Reshaping a minibinder against a Porphyromonadaceae acyltransferase

A leucine at the end of a target helix sits cradled by the binder, which touches its side chain and hydrogen-bonds to its backbone. Around it lies a hydrophobic surface bordered by arginines. The target is a phospholipid/glycerol acyltransferase domain-containing protein from Porphyromonadaceae, and the binder is a helical protein of 94 residues. All structures and binding effects here are predicted by computer, not measured at the bench.

Target sequence: MQEKQHIHIGEIIQRLSGRKLPQPLIRLLERLIHQDEINDILDRYGHLEGVDFMTALVGYFHVDIDWNGADRLPSDKRCLFVSNHPLGGLDGICLSHLIGSHYDSDVRYIVNDILFHLRPLRKIFVPVNTRGRQKRESIDRLQEALESDLPVISFPAGFCSRLIEGKVQDTPWKKSFVRQAYASKRDIVPLFFDGLNSTRFYRIERLRQLLGLKFNIGMALLPDEMFRSKGRHFRVFAGRPIPWQSLASAPRDTAEQALHIRSLVYDLSPSALKK

Starting binder: MRRKPTREDYEEALEFVVELARSDDEDDRETAFYAMLMVIESFRLYGVPRELFREIAAILNELIGGRDPELVEALNDALETGDFEEFYRRLARR

In silico complex, binder last:
């Protein structure tokens, strides 16, 4: 039972890419991602599911989170929560914990399908393919989540924040979340997650781009960044809900609305408030 | 637009690897090792100019403090043949 929940990075890569990596490279990747510690966590907490597992992870990492603006959250939990994505994993864990605890509810979390492999989180995760085409199953899972009564968490950039023009920020946001909110009649709740990965992580991501790599060791550094974040303090800022009725439905207007909502999220930042 | 890496891109990448390798921070030095593996993977994917082979081998030798010339030789053989199995095998035993 416990061994079925264990992750094996070599098998995950082979399933996703069709490539069989040399065993020595697999062993190096196992160390880089902290595979043994992840499997120990799964042994310890793998009986928990969904938000309960996310809450256990927040406790395991001893993360302290200040939630600012929780009083502005709608009483109706059936919203689309949209956030910047600075940490690429731990931020989603923290938001799932915060939102799930606030509403005493499970959640759904729209993610890249590479993250779907942690079995205790399978219930929460709605995988999407960020490499272009969506699988039919992913489209169906996404529709089920949006039609449900559960909170849905989205990171419209699709990837974690990167160093862009001297600042750590999200890549341009995809516009699909606007249509998703409108079609499912979900108000949008903007969230700003105030946190950063190490400078080394962002420099490795730049290196990946210079080297023309699609898959890279840089993405494997996300678990390492998470384990380096033990004991850290983060802040989350909630903004005013945006009524779904006010959202654009036409493609051109949808793109403009996505840019606007992104700006509202970043305006929640402490540095933006000091102006 | 992303393109096949230029020689200048590889030189920038190798300079970054060297910077990490010479850092006072042990985590940076470990990261240098993984960054070099990224350079090697890019070579396997795009085919890199042969004049960079000496540079890569010199960086590996520096990272290991000159203490494993057989690993450096395995890298040189891998760069010449395109077969990295023996290099990765030796690397994993460290």
């Amino acid at each position: 039972m416990q061994e079925k929940q264990h992750i094996h990075i070599g098998e995950i890569i082979q399933r996703l890419s069709g490539r069989k990596l040399p065993q020595p490279l697999i062993r190096l990747l196992e160390r880089l991602i902290h595979q043994d510690e992840i499997n120990d966590i799964l042994d310890r907490y793998g009986h928990l599911e969904g938000v309960d597992f996310m809450t256990a992870l927040v406790g395991y990492f001893h993360v302290d989170i200040d939630w600012n603006g929780a009083d502005r959250l709608p009483s109706d939990k059936r919203c689309l929560f949209v956030s910047n994505h600075p940490l690429g994993g731990l931020d989603g864990i923290c938001l799932s914990h915060l939102i799930g605890s606030h509403y005493d509810s499970d959640v759904r979390y729209i993610v890249n399908d590479i993250l779907f492999h942690l079995r205790p989180l399978r219930k929460i995760f709605v995988p999407v393919n960020t490499r272009g085409r969506q699988k039919r199953e992913s489209i169906d899972r996404l529709q089920e989540a949006l039609e449900s009564d559960l909170p849905v968490i989205s990171f419209p950039a699709g990837f974690c924040s990167r160093l862009i023009e001297g600042k750590v920020q999200d890549t341009p946001w995809k516009k699909s979340f606007v249509r998703q909110a409108y079609a499912s009649k979900r108000d949008i709740v903007p969230l700003f997650f105030d946190g950063l990965n190490s400078t080394r992580f962002y420099r490795i991501e730049r290196l990946r781009q210079l080297l023309g790599l699609k898959f890279n060791i840089g993405m494997a550094l996300l678990p390492d960044e998470m384990f380096r974040s033990k004991g850290r303090h983060f802040r989350v800022f909630a903004g005013r809900p945006i009524p779904w009725q006010s959202l654009a439905s036409a493609p051109r207007d949808t793109a403009e609305q996505a840019l606007h909502i992104r700006s509202l999220v970043y305006d929640l930042s402490p540095s933006a408030l000091k102006k | 637009m992303r393109r096949k890496p230029t020689r200048e891109d590889y030189e920038e990448a190798l300079e970054f690897v060297v910077e990490l390798a010479r850092s006072d921070d042990e985590d940076d030095r470990e990261t240098a090792f993984y960054a070099m593996l990224m350079v090697i993977e890019s070579f396997r994917l795009y085919g890199v100019p042969r004049e960079l082979f000496r540079e890569i081998a010199a960086i590996l030798n520096e990272l290991i403090g000159g203490r494993d010339p057989e690993l450096v030789e395995a890298l040189n053989d891998a760069l010449e043949t395109g077969d990295f199995e023996e290099f990765y095998r030796r690397l994993a035993r460290r």

Each trial makes substitutions in the binder and is compared with the baseline, the best design so far.

Trial 1 makes Phe16Tyr, Leu37Phe and Ile64Leu. Phe16, in helix 1, rests on target Arg203 and Leu207; Leu37, in helix 2, grazes target Leu28 and Ile217; Ile64 has no lasting target contact. The combination is predicted to boost binding and becomes the baseline. Tyr16 adds target Ile204, and Phe37 settles against target Leu25. The larger side chains probably cover more hydrophobic surface, though their contributions cannot be separated.

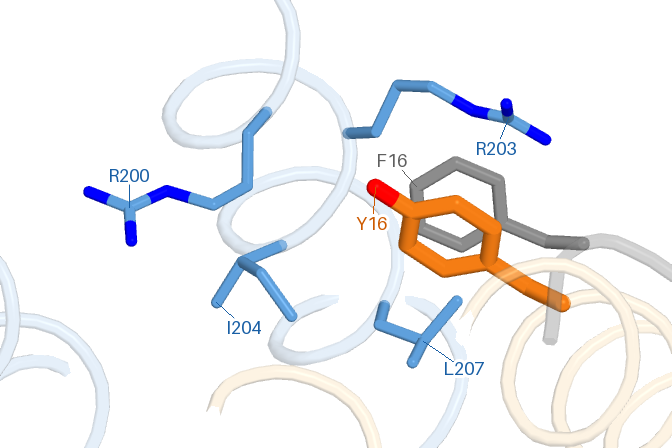
Phe16Tyr, with the old side chain gray, the new one orange, and target Arg200, Arg203, Ile204 and Leu207 blue. Each close-up shows one of several predicted models, with close polar atoms joined by dashes; the text counts only contacts that most of the models share.

Trial 2 changes helix 2 with Asp27Gln, Glu30Asn and Tyr34Phe. Asp27 and Glu30 form salt bridges with target Arg228 and Arg31, respectively. Tyr34 lies among target Leu28, Leu29, Leu32, Ile217 and Ala220, hydrogen-bonding to the Ile217 backbone. The set is predicted to be harmless but no better, so the baseline stays. Gln27 forms hydrogen bonds, including to target His34 and Asp224, and Phe34 reaches target Leu221. These gains may offset the lost Arg31 bridge and Ile217 bond.

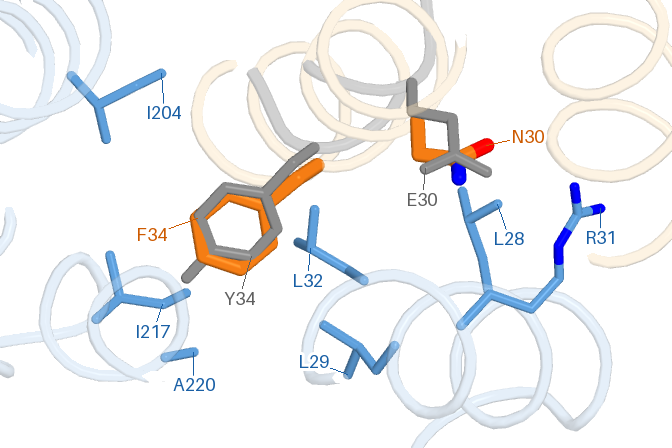
Tyr34Phe and Glu30Asn beside target Leu28, Leu29, Arg31, Leu32 and Ile217.

Trial 3 combines Ala13Gln, Met38Ile and Arg44Lys. Ala13 touches target Leu207 and Leu211, Met38 reaches among target Ile204, Leu207, Arg208 and Leu213, and Arg44 sits near the like-charged target Arg19. The design ranks far worse. It cannot be placed reliably on the target, so no contacts explain the result, although a larger polar residue at 13 or a branched one at 38 might fit poorly.

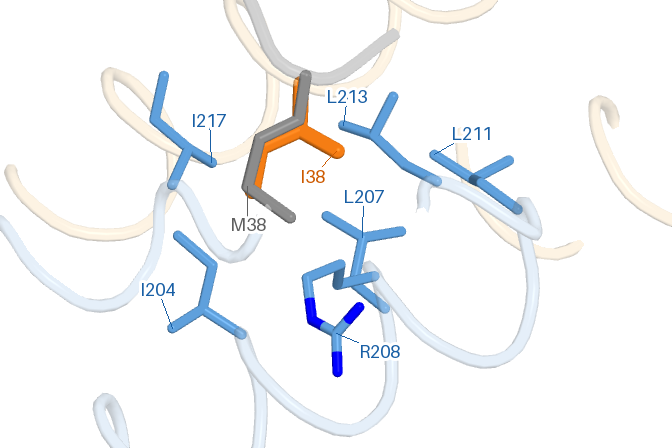
Met38Ile with target Ile204, Leu207, Arg208 and Leu213.

Trial 4 introduces Asp27Glu, Tyr34Met and Met38Val, altering the bridge to target Arg228 and the central hydrophobic contacts of helix 2. This is predicted to diminish binding greatly. Glu27 keeps the bridge, but Met34 holds only target Leu32, and Val38 only target Leu207 and Leu213. The smaller side chains probably leave the center underfilled.

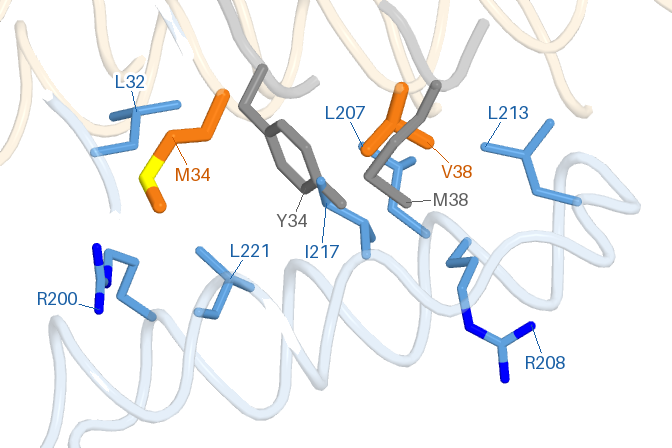
Tyr34Met and Met38Val near target Leu32, Leu207, Leu213 and Ile217.

Trial 5 makes Tyr16Trp, Glu19Gln and Met38Lys. Tyr16 and Met38 share target Ile204 and Leu207, while Glu19 pairs with target Arg203. The result ranks worse. Trp16 finds no new partners, Gln19 loses the salt bridge, and Lys38 lies against target Ile204, Leu207, Leu213 and Ile217. Placing a charge in such oily surroundings is a likely cost.

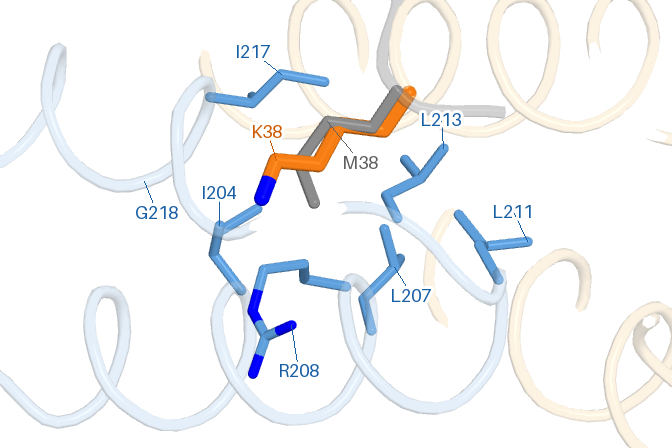
Met38Lys among target Ile204, Leu207, Leu213 and Ile217.

Trial 6 tests Thr31Asp, Phe37Leu and Glu41Tyr. Thr31 hydrogen-bonds to target Arg200, Phe37 touches target Leu25, and Glu41 pairs with target Arg19. Together they are predicted to be harmful. Asp31 bridges to target Arg200 and Arg228, and Tyr41 meets target Leu213 and Ile217. However, the bridges from binder positions 27 and 41 vanish and Leu37 merely brushes target Leu28, losses that seem to outweigh the gains.

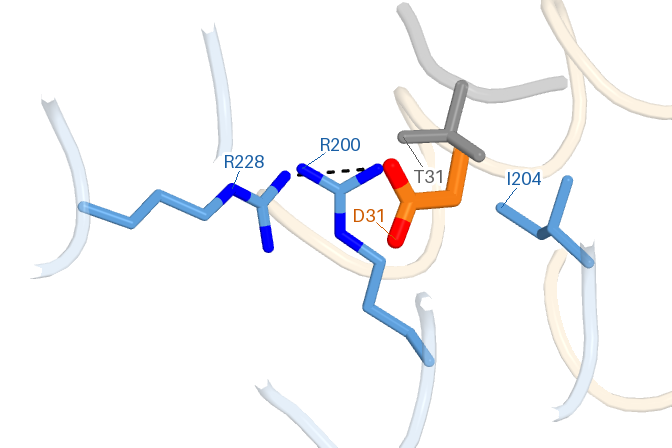
Thr31Asp with target Arg200, Ile204 and Arg228.

Trial 7 brings Pro5Met, Glu30Trp and Phe33Glu. Pro5, in the opening loop, touches target Leu211, Glu30 pairs with target Arg31, and Phe33 covers target Pro24 and Leu28. The variant ranks far worse. Trp30 touches Arg31 without a salt bridge, and Glu33 keeps only Leu28. Met5 adds target Leu210, but binder Asp9 and Tyr10 lose their leucine contacts, suggesting that the start of helix 1 is disturbed.

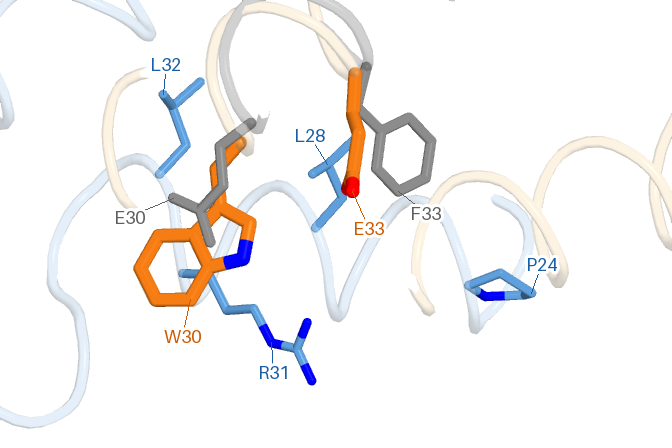
Glu30Trp and Phe33Glu beside target Pro24, Leu28, Arg31 and Leu32.

Trial 8 makes Glu19Ala, Phe33Ile, Phe37His and Arg44Tyr. The old residues face, in order, target Arg203, Pro24 with Leu28, Leu25, and Arg19. The ranking is essentially unchanged, and nothing is carried forward. Ile33 keeps Leu28 and His37 keeps Leu25, while Ala19 loses its bridge. Relief of the repulsion at Arg19 may balance that loss.

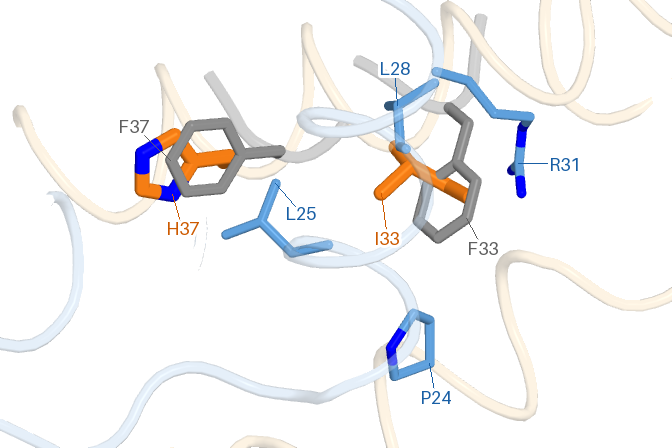
Phe33Ile and Phe37His with target Pro24, Leu25, Leu28 and Arg31.

Trial 9 combines Glu12Ile, Phe33Glu and Glu85Asp. Glu12 pairs with target Arg206 and leans on target Leu210, while Phe33 and Glu85, the latter in helix 5, both touch target Pro24. These are predicted to be harmless, without displacing the baseline. Ile12 retains Leu210, Asp85 loses contact, and Glu33 gains a bridge to target Arg31, perhaps replacing the one to Arg206. Phe33Glu alone is therefore unlikely to explain trial 7.

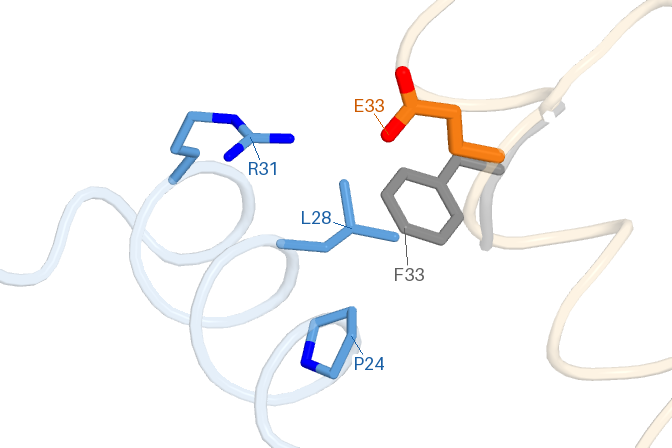
Phe33Glu near target Pro24, Leu28 and Arg31.

Trial 10 tests Asp9Val, Glu12Asp and Tyr34Thr. Both acids touch target Leu210, Glu12 also bridges to target Arg206, and Tyr34 occupies the patch around target Leu32 and Ile217. The substitutions are predicted to diminish binding. Val9 keeps Leu210, but Asp12 and Thr34 lose steady contact, probably because they are too short.

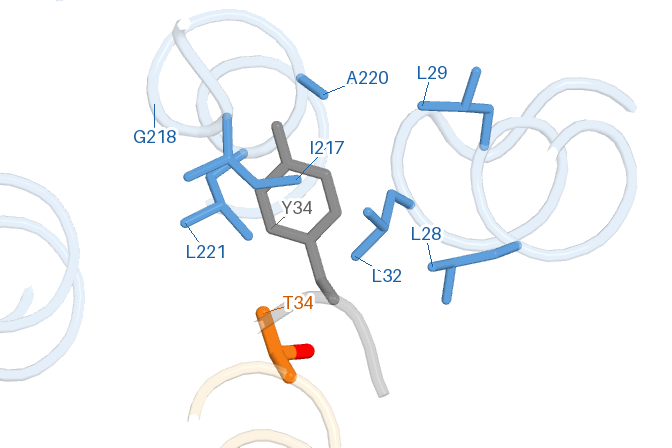
Tyr34Thr with target Leu28, Leu29, Leu32, Ile217 and Ala220.

Trial 11 makes Val17Ile, Asp27Gln, Tyr34Phe and Val48Ala. Neither valine has a lasting target contact; Asp27 pairs with target Arg228, and Tyr34 bonds to the target Ile217 backbone. This design ranks better and becomes the baseline. Gln27 hydrogen-bonds to target His34 and Asp224, while binder Asp25 and Asp28 take over Arg228. Phe34 nestles among target Leu29, Leu32, Ile217 and Leu221. Trial 2 shares the substitutions at 27 and 34 without a gain, so keeping Glu30 may matter, as may indirect effects of replacing the valines.

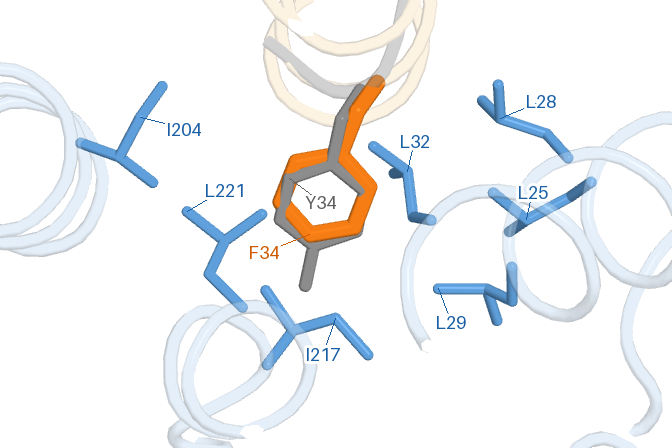
Tyr34Phe among target Leu29, Leu32, Ile217 and Leu221.

Trial 12 introduces Tyr16Phe, Arg44Met and Leu91Ile. Tyr16 lies on target Arg203, Ile204 and Leu207, Arg44 is near target Arg19, and Leu91 touches target Pro24. The set is predicted to be harmful. Phe16 keeps the same partners, Met44 removes a repulsion, and Ile91 moves to target Pro22. Binder Ala92 loses a backbone hydrogen bond to target Arg27, but the contacts offer no clear explanation.

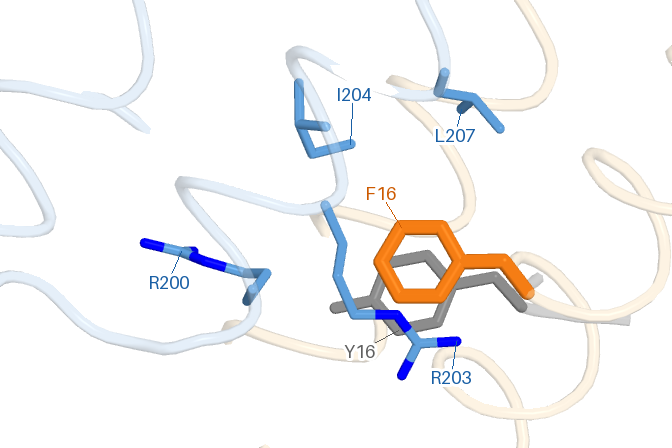
Tyr16Phe beside target Arg200, Arg203, Ile204 and Leu207.

Trial 13 applies Gln27Asp, Phe34Tyr and Phe37Leu, all starting residues. Gln27 bonds to target His34 and Asp224, Phe34 fills its hydrophobic patch, and Phe37 now spans target Pro24, Leu25 and Leu28. The design ranks far worse. The binder shifts: Asp27 reclaims target Arg228 from its neighbors, Tyr34 holds only target Leu32, and Leu37 only Leu28. The replaced residues seem to support the pose as a group.

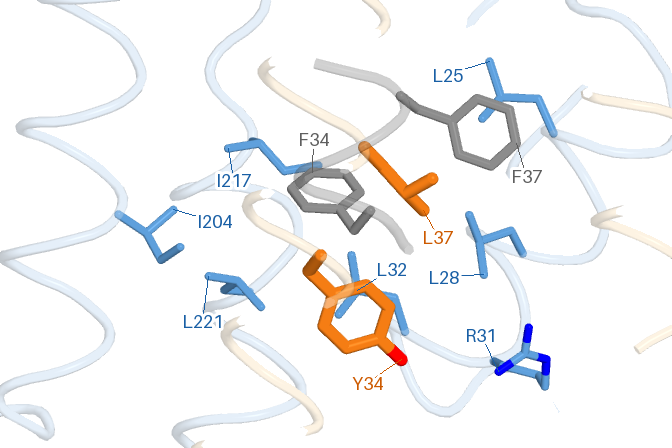
Phe34Tyr and Phe37Leu with target Leu25, Leu28, Leu32 and Ile217.

Trial 14 makes Pro5Val, Phe33Ile, Val39Ile and Tyr88Ile. Pro5 and Val39 both touch target Leu211, Phe33 meets target Leu28, and Tyr88 meets target Pro22. These are predicted to diminish binding sharply, and no dependable bound arrangement emerges to show why. Since Phe33Ile is tolerated in trial 8, suspicion falls on the fit around Leu211 or the lost ring at 88.

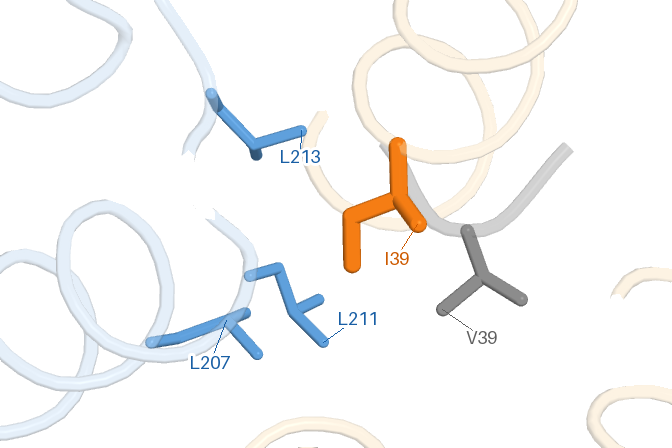
Val39Ile near target Leu207, Leu211 and Leu213.

Trial 15 tests Leu20Ala, Arg44Gln and Leu45Phe. The leucines only skim target Arg200 and Leu213, respectively, and Arg44 neighbors target Arg19. The combination is predicted to be very harmful. None of the new residues holds a target contact. The interface does not explain so large a drop; altered packing within the binder is one possibility.

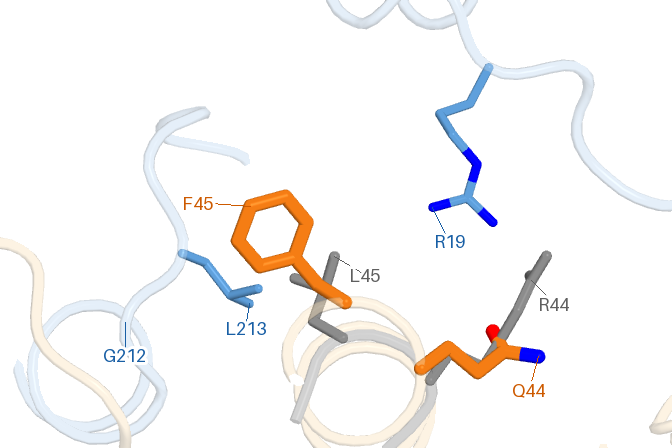
Arg44Gln and Leu45Phe with target Arg19, Gly212 and Leu213.

The best design is that of trial 11, which ranks far better than the start and has a confidently predicted interface. It carries Phe16Tyr, Val17Ile, Asp27Gln, Tyr34Phe, Leu37Phe, Val48Ala and Ile64Leu.

Final binder: MRRKPTREDYEEALEYIVELARSDDEQDRETAFFAMFMVIESFRLYGAPRELFREIAAILNELLGGRDPELVEALNDALETGDFEEFYRRLARR

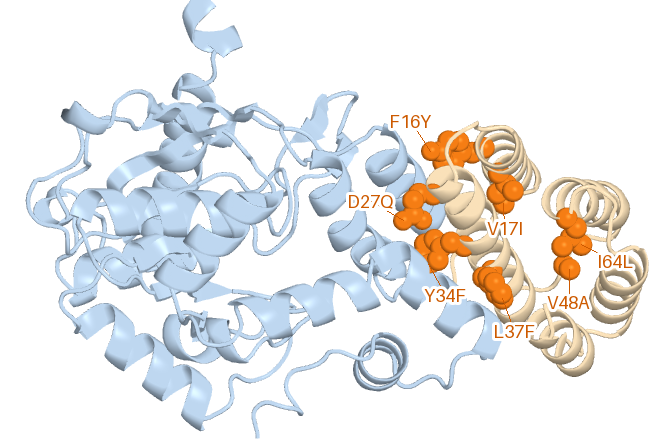
The final complex, with the target pale blue, the binder pale orange, and side chains that differ from the start as orange spheres.

Against this target, the predictions favor large nonpolar side chains in the middle of binder helix 2: Phe34 against target Leu29, Leu32, Ile217 and Leu221, Phe37 over target Pro24, Leu25 and Leu28, and flexible Met38 among target Ile204, Leu207 and Leu213. Binder Tyr16 extends this surface, while Pro5, Tyr10, Val39 and Ser42 enclose target Leu211.

At the rim, they favor binder Gln27 for hydrogen bonds to target His34 and Asp224, and acids facing the target's arginines: Asp25 and Asp28 for Arg228, Glu30 for Arg31, and Glu41 for Arg19. Binder positions 12, 19 and 33 accept some variation. Because substitutions always come in groups here, the cautions are inferences: avoid shrinking position 34, placing a branched or charged residue at 38, using leucine at 37, or crowding target Leu211, and do not assume that a residue with little target contact is free to change.